# A helical minibinder on the loops of a high-potential iron-sulfur protein

The surface that this 92-residue minibinder covers on its target, a high-potential iron-sulfur protein from Bacteriovoracaceae, is built mostly from loops. Phenylalanine, proline and methionine form a nonpolar patch, accompanied by several lysines, an arginine and exposed backbone groups. All structures and effects on binding described here are computed, not measured, and rest on a prediction model's judgement of the interface.

Target sequence: MDSKLNRRSLFKSAMLGLTTFIAVPKAFAAACAVSPEPAGKKVAKNKERLDYVVNADDAKGNAKYKAGDNCANCKFYKADAGTPGYGKCPMMANKYVSACGWCKSYAKKA

Starting binder sequence: QRLRNRMREVFRRNGMERTFEEAARENGEEMERAEAAGPGEGSAVAMLETKLRNKEDLDEEILDEQIENPDMSPSERLAARMMKVILRRMRQ

Computed backbone of the complex, before any changes:
């Protein structure tokens, strides 16, 4: 126990931490991590309107999409402190949209 | 300066100045409410321009949902009301 805990257990824990970093693709971190949908709110659904996507990574095939664009930096996005990662958008009739999302109505915040 | 003049310019740039006069007549009260409310998140002009850019993805049912939602601001509602007139004219 003691020798395993002091050297092998710590080494294995460090390697598991390293393996987790290496084995998990960071593609989601590059795009934005989508938050859970807020309970009890009207939430825009994927592809519901205006080619809306919950994660802007799924908009890369859209001719209007530019890298870095998402609802978090859109001029119409209305953040709500009670719903982390989601805010209202008037283009979706003030339904909640993912901050990581994107739609054709995107307009970059000045 | 005035919301009316800025809206007219959006219609004119899109070849729809005659449609603007109809839209302004139909939505005069909402235009006054939006002007009295002043600037807010997303101006009515910016929202209308954005809706026009995506007109192929809009219909009257989508716009009615926006118009009827009490959570929408006067500016947000006005943009939807003006766009609704545009869609009607384009389908005639």
């Amino acid at each position: 126990m003691d020798s395993k805990l002091n050297r092998r257990s710590l080494f294995k824990s460090a390697m598991l931490g390293l393996t987790t970093f290496i084995a998990v693709p960071k593609a989601f971190a590059a795009a934005c991590a989508v938050s859970p949908e807020p309970a009890g709110k009207k939430v825009a659904k994927n592809k519901e309107r205006l080619d809306y996507v919950v994660n802007a990574d799924d908009a890369k095939g859209n001719a209007k999409y530019k890298a870095g664009d998402n609802c978090a930096n859109c001029k119409f996005y209305k953040a709500d402190a009670g719903t982390p990662g989601y805010g209202k958008c008037p283009m979706m009739a003030n339904k909640y949209v993912s901050a990581c999302g994107w739609c054709k109505s995107y307009a970059k915040k000045a | 300066q005035r919301l009316r003049n800025r809206m007219r310019e959006v219609f004119r740039r899109n070849g729809m100045e005659r449609t603007f006069e109809e839209a302004a007549r139909e939505n005069g009260e909402e235009m006054e409410r939006a002007e009295a409310a002043g600037p807010g998140e997303g101006s009515a002009v910016a929202m209308l321009e954005t809706k026009l850019r995506n007109k192929e993805d809009l219909d009257e049912e989508i716009l009615d949902e926006q118009i009827e939602n009490p959570d929408m601001s006067p500016s947000e509602r006005l943009a939807a009301r003006m766009m609704k007139v545009i869609l009607r004219r384009m389908r005639q």

In the starting complex, Ala46, Met47, Thr50 and Lys51 of binder helix 3 together cover the target's Phe76, Pro90 and Met91. Helix 4 reaches target Arg49, Ala93 and Lys95, while the following loop and helix 5 meet target Lys78, Pro90 and Asn94. Each candidate is made from, and compared with, the best design so far, called the baseline.

## D71Y

Between D71Y and the baseline, predicted binding favors the baseline by a wide margin. The binder's loop residue Asp71 makes a backbone hydrogen bond to target Asn94. With tyrosine there, the binder sits differently and the new residue lies against target Lys64 and Lys104. Tyrosine has the same backbone, so the aspartate may matter indirectly, through loop shape or attraction to a basic surface.

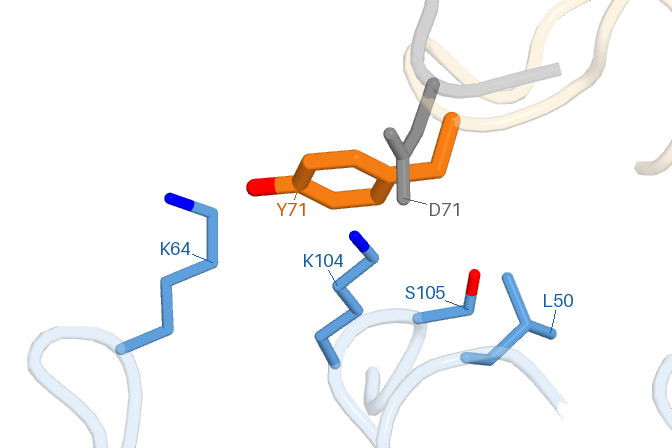
D71Y near target Lys64 and Lys104, with the old binder laid onto the new pose, the old side chain gray, the new one orange and target residues blue. Dashes in these pictures mark polar contacts in a single prediction; the text goes by what most predictions agree on, which may be fewer bonds.

## K51M + N54T + E76H

This set of mutations is predicted to reduce affinity. Binder Met51 rests on target Met91 as the lysine did. Binder Asn54 hydrogen-bonds to target Lys64 and the Lys104 backbone, whereas Thr54 bonds to target Ser105. Binder His76 still touches target Pro90 but lacks the glutamate's salt bridge to Lys78 and hydrogen bond to Asn94. The polar losses are a plausible cause, though their shares cannot be separated.

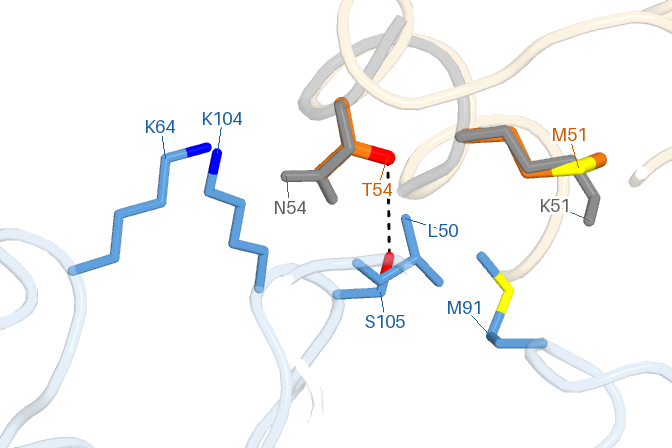
N54T and K51M beside target Lys64, Met91, Lys104 and Ser105.

## E41D + E65I + E76L

In silico, this candidate's affinity falls far below the baseline's. The binder shifts position, and its Ile65 settles against target Arg49, Leu50 and Met91, where Glu65 had paired with target Lys95. Binder Leu76 loses the glutamate's hold on target Lys78, Pro90 and Asn94, and binder Asp41 finds no lasting partner. Removing the acids that pair with target lysines probably helps to unseat the original arrangement.

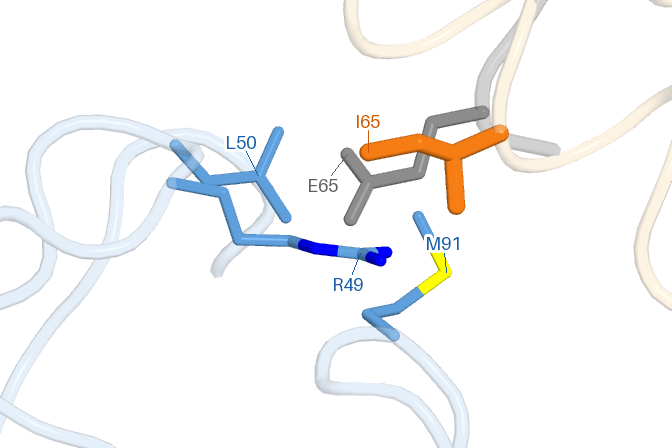
E65I with target Arg49, Leu50 and Met91, the old binder superimposed on the new pose.

## G42F + E61D

Following G42F + E61D, the modelled complex is more stable. Binder Gly42 only grazes target Phe76, but a phenylalanine extends across Phe76, Lys78 and Pro90. Binder Asp61 brushes target Arg49, where Glu61 had no consistent contact, while binder Thr50 leaves target Ser105. Extra buried surface could explain the gain, although neither mutation is tested alone. Both enter the baseline.

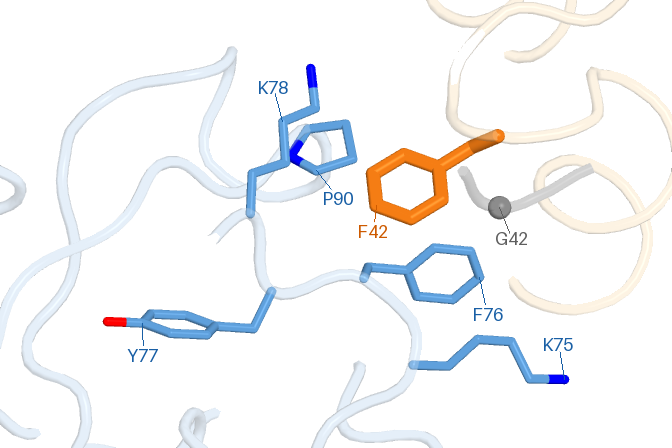
G42F among target Phe76, Lys78 and Pro90.

## S43T

Set against the new baseline, S43T is a tie in predicted binding. Neither serine nor threonine at this helix 3 position holds a contact with the target. Nearby, binder Ala46 gains contact with target Phe76, while binder Phe42 withdraws from it and, like binder Glu41, from target Lys78. These shifts may offset one another, and the baseline keeps its serine.

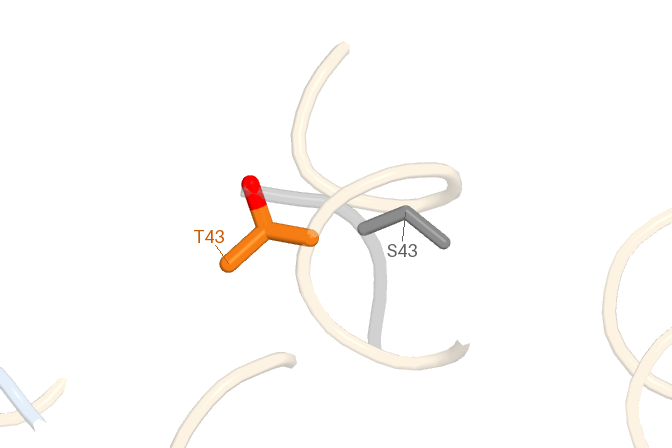
S43T on the binder, with no target residue near enough to be drawn.

## D57R + I62D + D71Q

The prediction classes this combination as strongly affinity-reducing. The candidate cannot be placed reliably on the target, so only the old contacts offer clues. Binder Asp57 forms salt bridges with target Lys64 and Lys104, which an arginine would be expected to repel. Aspartate at binder position 62 puts a charge where isoleucine lay against target Arg49 and Leu50, and the loop position bonded to target Asn94 changes too.

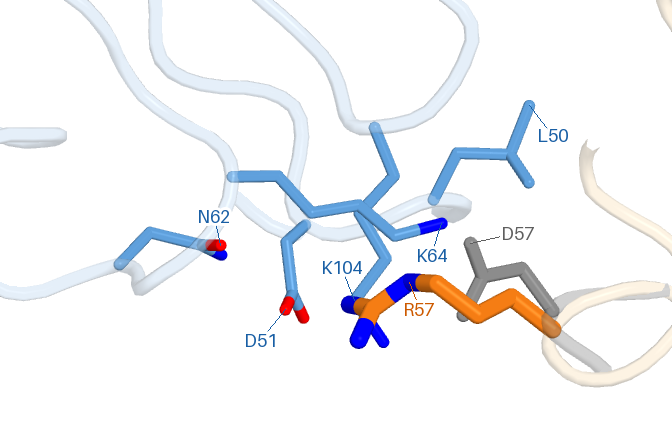
D57R near target Asp51, Lys64 and Lys104, with the candidate laid onto the baseline's pose.

## M47Y + E65W + D71N

Computed affinity declines steeply with these mutations, and no dependable binding geometry emerges. In the baseline, binder Met47 fits against target Phe76, Pro90 and Met91, and binder Glu65 pairs with target Arg49 and Lys95. Rigid aromatic rings may fit these sites poorly. Together with D71N, the tryptophan also strips negative charge from a binder facing a basic surface.

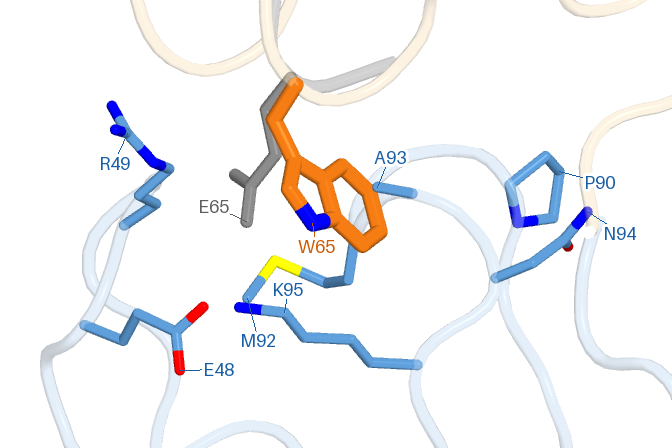
E65W overlaid on the baseline's pose, near target Glu48, Arg49 and Lys95.

## N69S

With N69S, the complex is predicted to be more stable. In the binder loop after helix 4, asparagine and serine both hydrogen-bond to the backbone of target Ala93, so the contacts do not explain the gain. The shorter side chain may simply suit the loop better. Ser69 is carried forward.

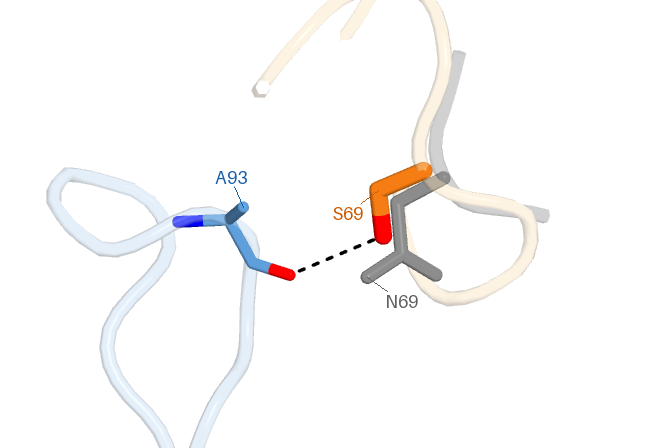
N69S next to target Ala93.

## M72L + E76Q

In predicted binding, the baseline holds a large advantage over this pair. Binder Leu72 keeps the methionine's contacts with target Pro90, Ala93 and Asn94. Binder Gln76 stays on target Pro90 but gives up the salt bridge to Lys78 and the hydrogen bond to Asn94, and binder Gln66 slips off target Ala93. Glutamine has nearly the shape of glutamate without its charge, which points to the carboxylate, though the leucine may contribute.

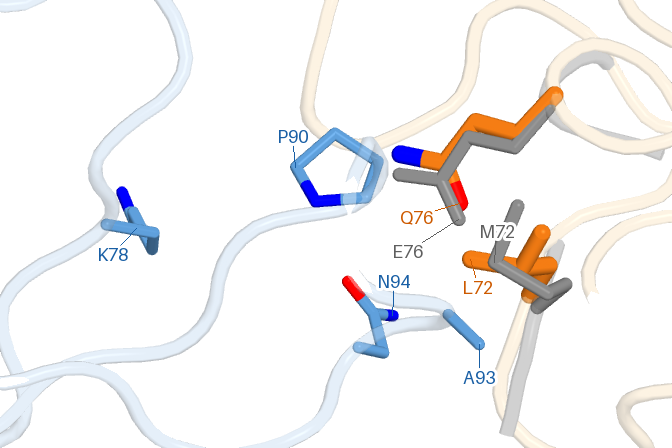
M72L and E76Q with target Lys78, Pro90, Ala93 and Asn94.

## Q66F + M72G

These mutations are computed to be severely affinity-reducing, and the binder's placement becomes uncertain. In the baseline, binder Gln66 hydrogen-bonds to the backbone of target Met91, which a phenyl ring cannot do. Glycine at binder position 72 removes the side chain that covers target Pro90, Ala93 and Asn94. Both changes probably loosen the grip on the same stretch of the target.

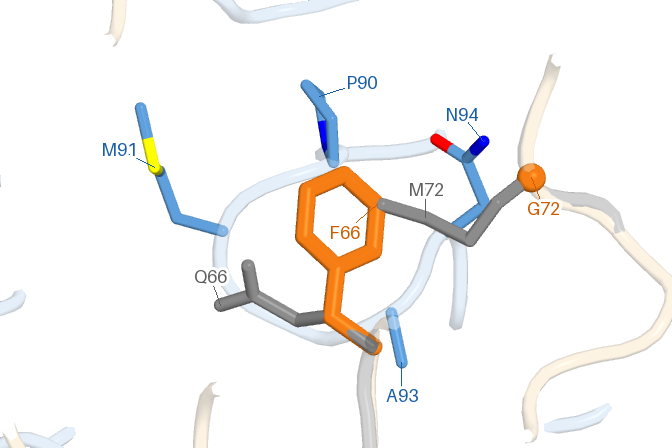
Q66F and M72G placed on the baseline's pose, beside target Pro90, Met91, Ala93 and Asn94.

## R53K + D61L

The modelled affinity of this candidate declines relative to the baseline. Binder Arg53 lies near the like charge of target Lys75, and binder Asp61 lightly touches target Arg49. Neither replacement keeps a regular contact, though binder Ser69 now rests on target Ala93. Losing an acid near the target arginine may cost some attraction, but such slight contacts explain little.

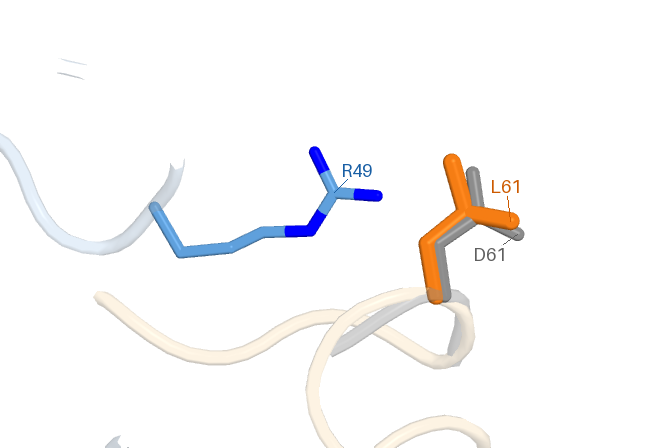
D61L beside target Arg49.

## F42G + S43T + L58P

After these mutations, the predicted complex gains stability. Binder position 42 returns to glycine and leaves the target, while Thr43 skims target Phe76 and Pro90. In the binder loop, Leu58 had grazed target Leu50, and Pro58 grazes target Lys104 instead.

Binder Asn54 and Asp57 gain hydrogen bonds to that lysine, although Asp57 packs less closely against it and approaches the like charge of target Asp51. Binder Glu56 and Asp57 also lose their salt bridges to target Lys64. Proline may hold the loop in a favorable shape, but its effect is not isolated. All three mutations pass into the baseline.

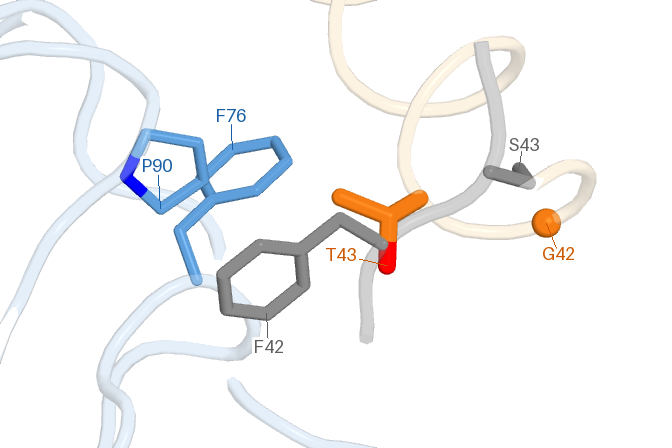
F42G and S43T near target Phe76 and Pro90, with the old binder laid onto the new pose.

## Q66M + S69T + E76Q

Compared with this candidate, the baseline is far ahead in expected binding. Binder Met66 lies against target Met91 and Ala93 but cannot reproduce the glutamine's hydrogen bonds to the Pro90 and Met91 backbone. Binder Gln76 again loses target Lys78 and Asn94, while Thr69, like the serine, only brushes target Ala93. New salt bridges from binder Glu56 and Asp71 to target Lys64 and Lys88, respectively, apparently do not compensate.

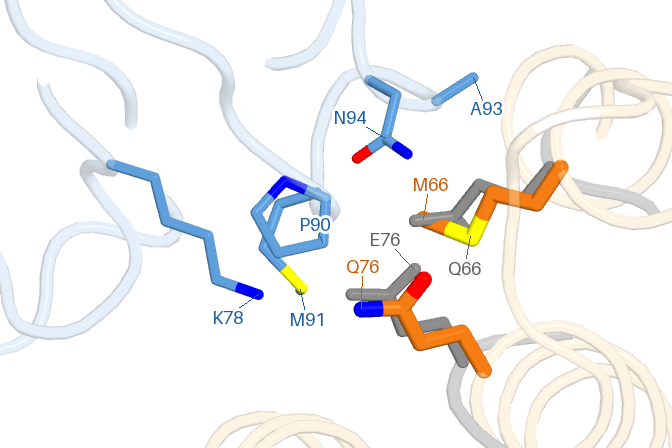
Q66M and E76Q with target Lys78, Pro90, Met91 and Asn94.

## M47Q + R53L + E65F

This combination is modelled as sharply affinity-reducing, with no trustworthy pose to inspect. Binder Gln47 would bring a polar amide to the patch of target Phe76, Pro90 and Met91. Binder Leu53 removes an arginine that now hydrogen-bonds to the backbone of target Tyr106, and Phe65 cannot form salt bridges with target Arg49 and Lys95. Any of these mismatches could contribute.

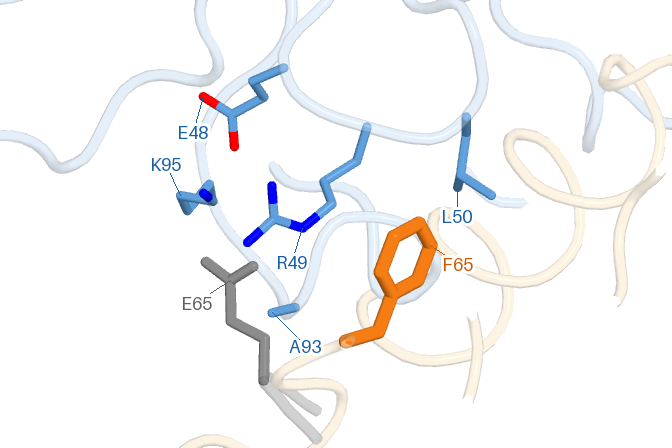
E65F superimposed on the baseline's pose, near target Glu48, Arg49 and Lys95.

## K51M + D61E + I62L

In silico, affinity here is on par with the baseline. Binder Met51 stays on target Met91, and binder Leu62 covers target Arg49, Leu50 and Met92 as isoleucine does. The longer Glu61 forms a salt bridge with target Arg49, while binder Asp59 loses its contacts with target Leu50. Gains and losses seem to balance, and the mutations are not adopted.

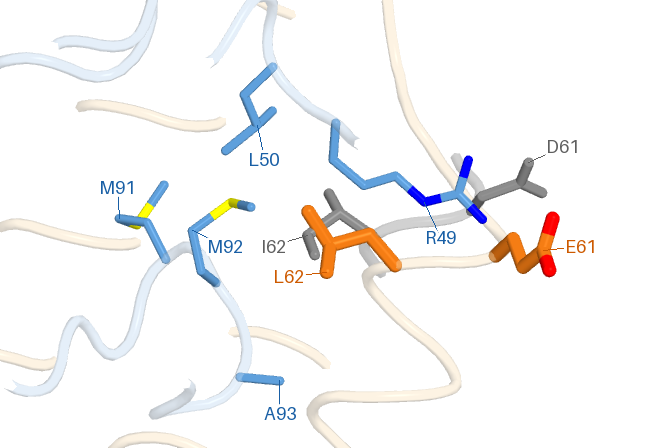
I62L and D61E beside target Arg49, Leu50 and Met92.

## N54Y + Q66F

Following this pair, the complex is expected to be much less stable, and its geometry cannot be assigned with confidence. Both mutations replace binder amides that bond to the target's backbone, Asn54 at target Lys104 and Gln66 at target Pro90 and Met91. Bulky rings would probably break those bonds and crowd the close approach they require.

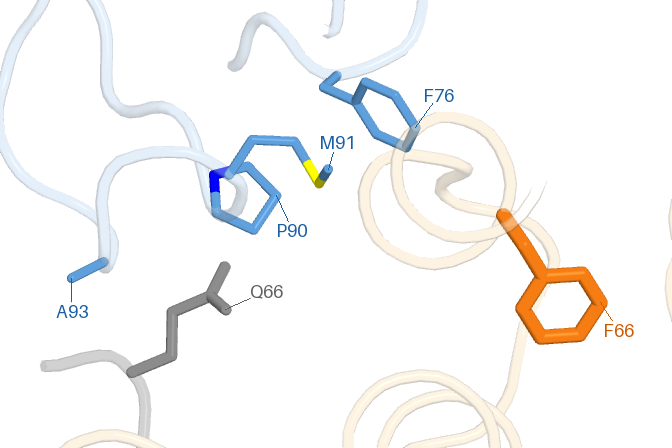
Q66F laid onto the baseline's pose, among target Phe76, Pro90, Met91 and Ala93.

## M47L + K51Y + D71Y

Predicted binding strongly favors the baseline over this candidate. Binder Leu47 and Tyr51 keep their predecessors' partners, and Tyr71 retains the backbone bond to target Asn94 while touching target Lys42. Elsewhere, however, binder Asn54 loses its hydrogen bonds to target Lys64 and Lys104. Contacts at the mutated sites do not explain the drop, although it agrees with the result for D71Y alone.

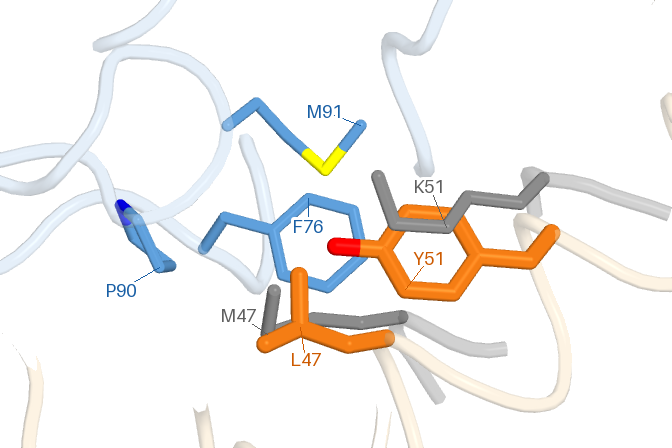
M47L and K51Y against target Phe76, Pro90 and Met91.

## The best design and what the target favors

The best design of the series is the one produced by F42G + S43T + L58P. It differs from the start by S43T + L58P + E61D + N69S and is predicted to bind far better, with a confidently modelled interface.

Final binder sequence: QRLRNRMREVFRRNGMERTFEEAARENGEEMERAEAAGPGEGTAVAMLETKLRNKEDPDEDILDEQIESPDMSPSERLAARMMKVILRRMRQ

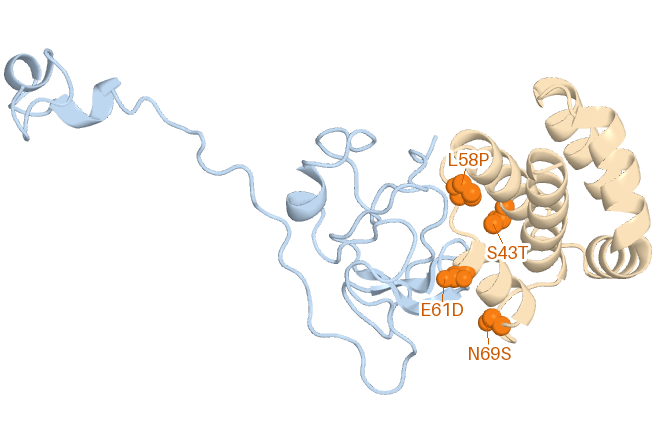
The whole final complex, with the target pale blue, the binder pale orange and the side chains that differ from the start as orange spheres.

The predictions favor a binder that covers target Phe76, Pro90 and Met91 with small or flexible side chains, here Ala46, Met47, Thr50 and Met72. An aliphatic residue at binder position 62, isoleucine or leucine, suits target Leu50 and Met92. Around this packing, the favored designs keep amides at binder positions 54 and 66 to bond with the target's backbone, and acids at 57, 65 and 76 to meet, respectively, target Lys104, Arg49 with Lys95, and Lys78.

Most of these preferences are inferred from combined mutations. Single mutations support serine over asparagine at binder position 69 and aspartate over tyrosine at 71. The predictions disfavor combinations that neutralize or reverse the interface acids, replace the binder's Met47 or Met72, or exchange its backbone-binding amides for nonpolar or aromatic bulk.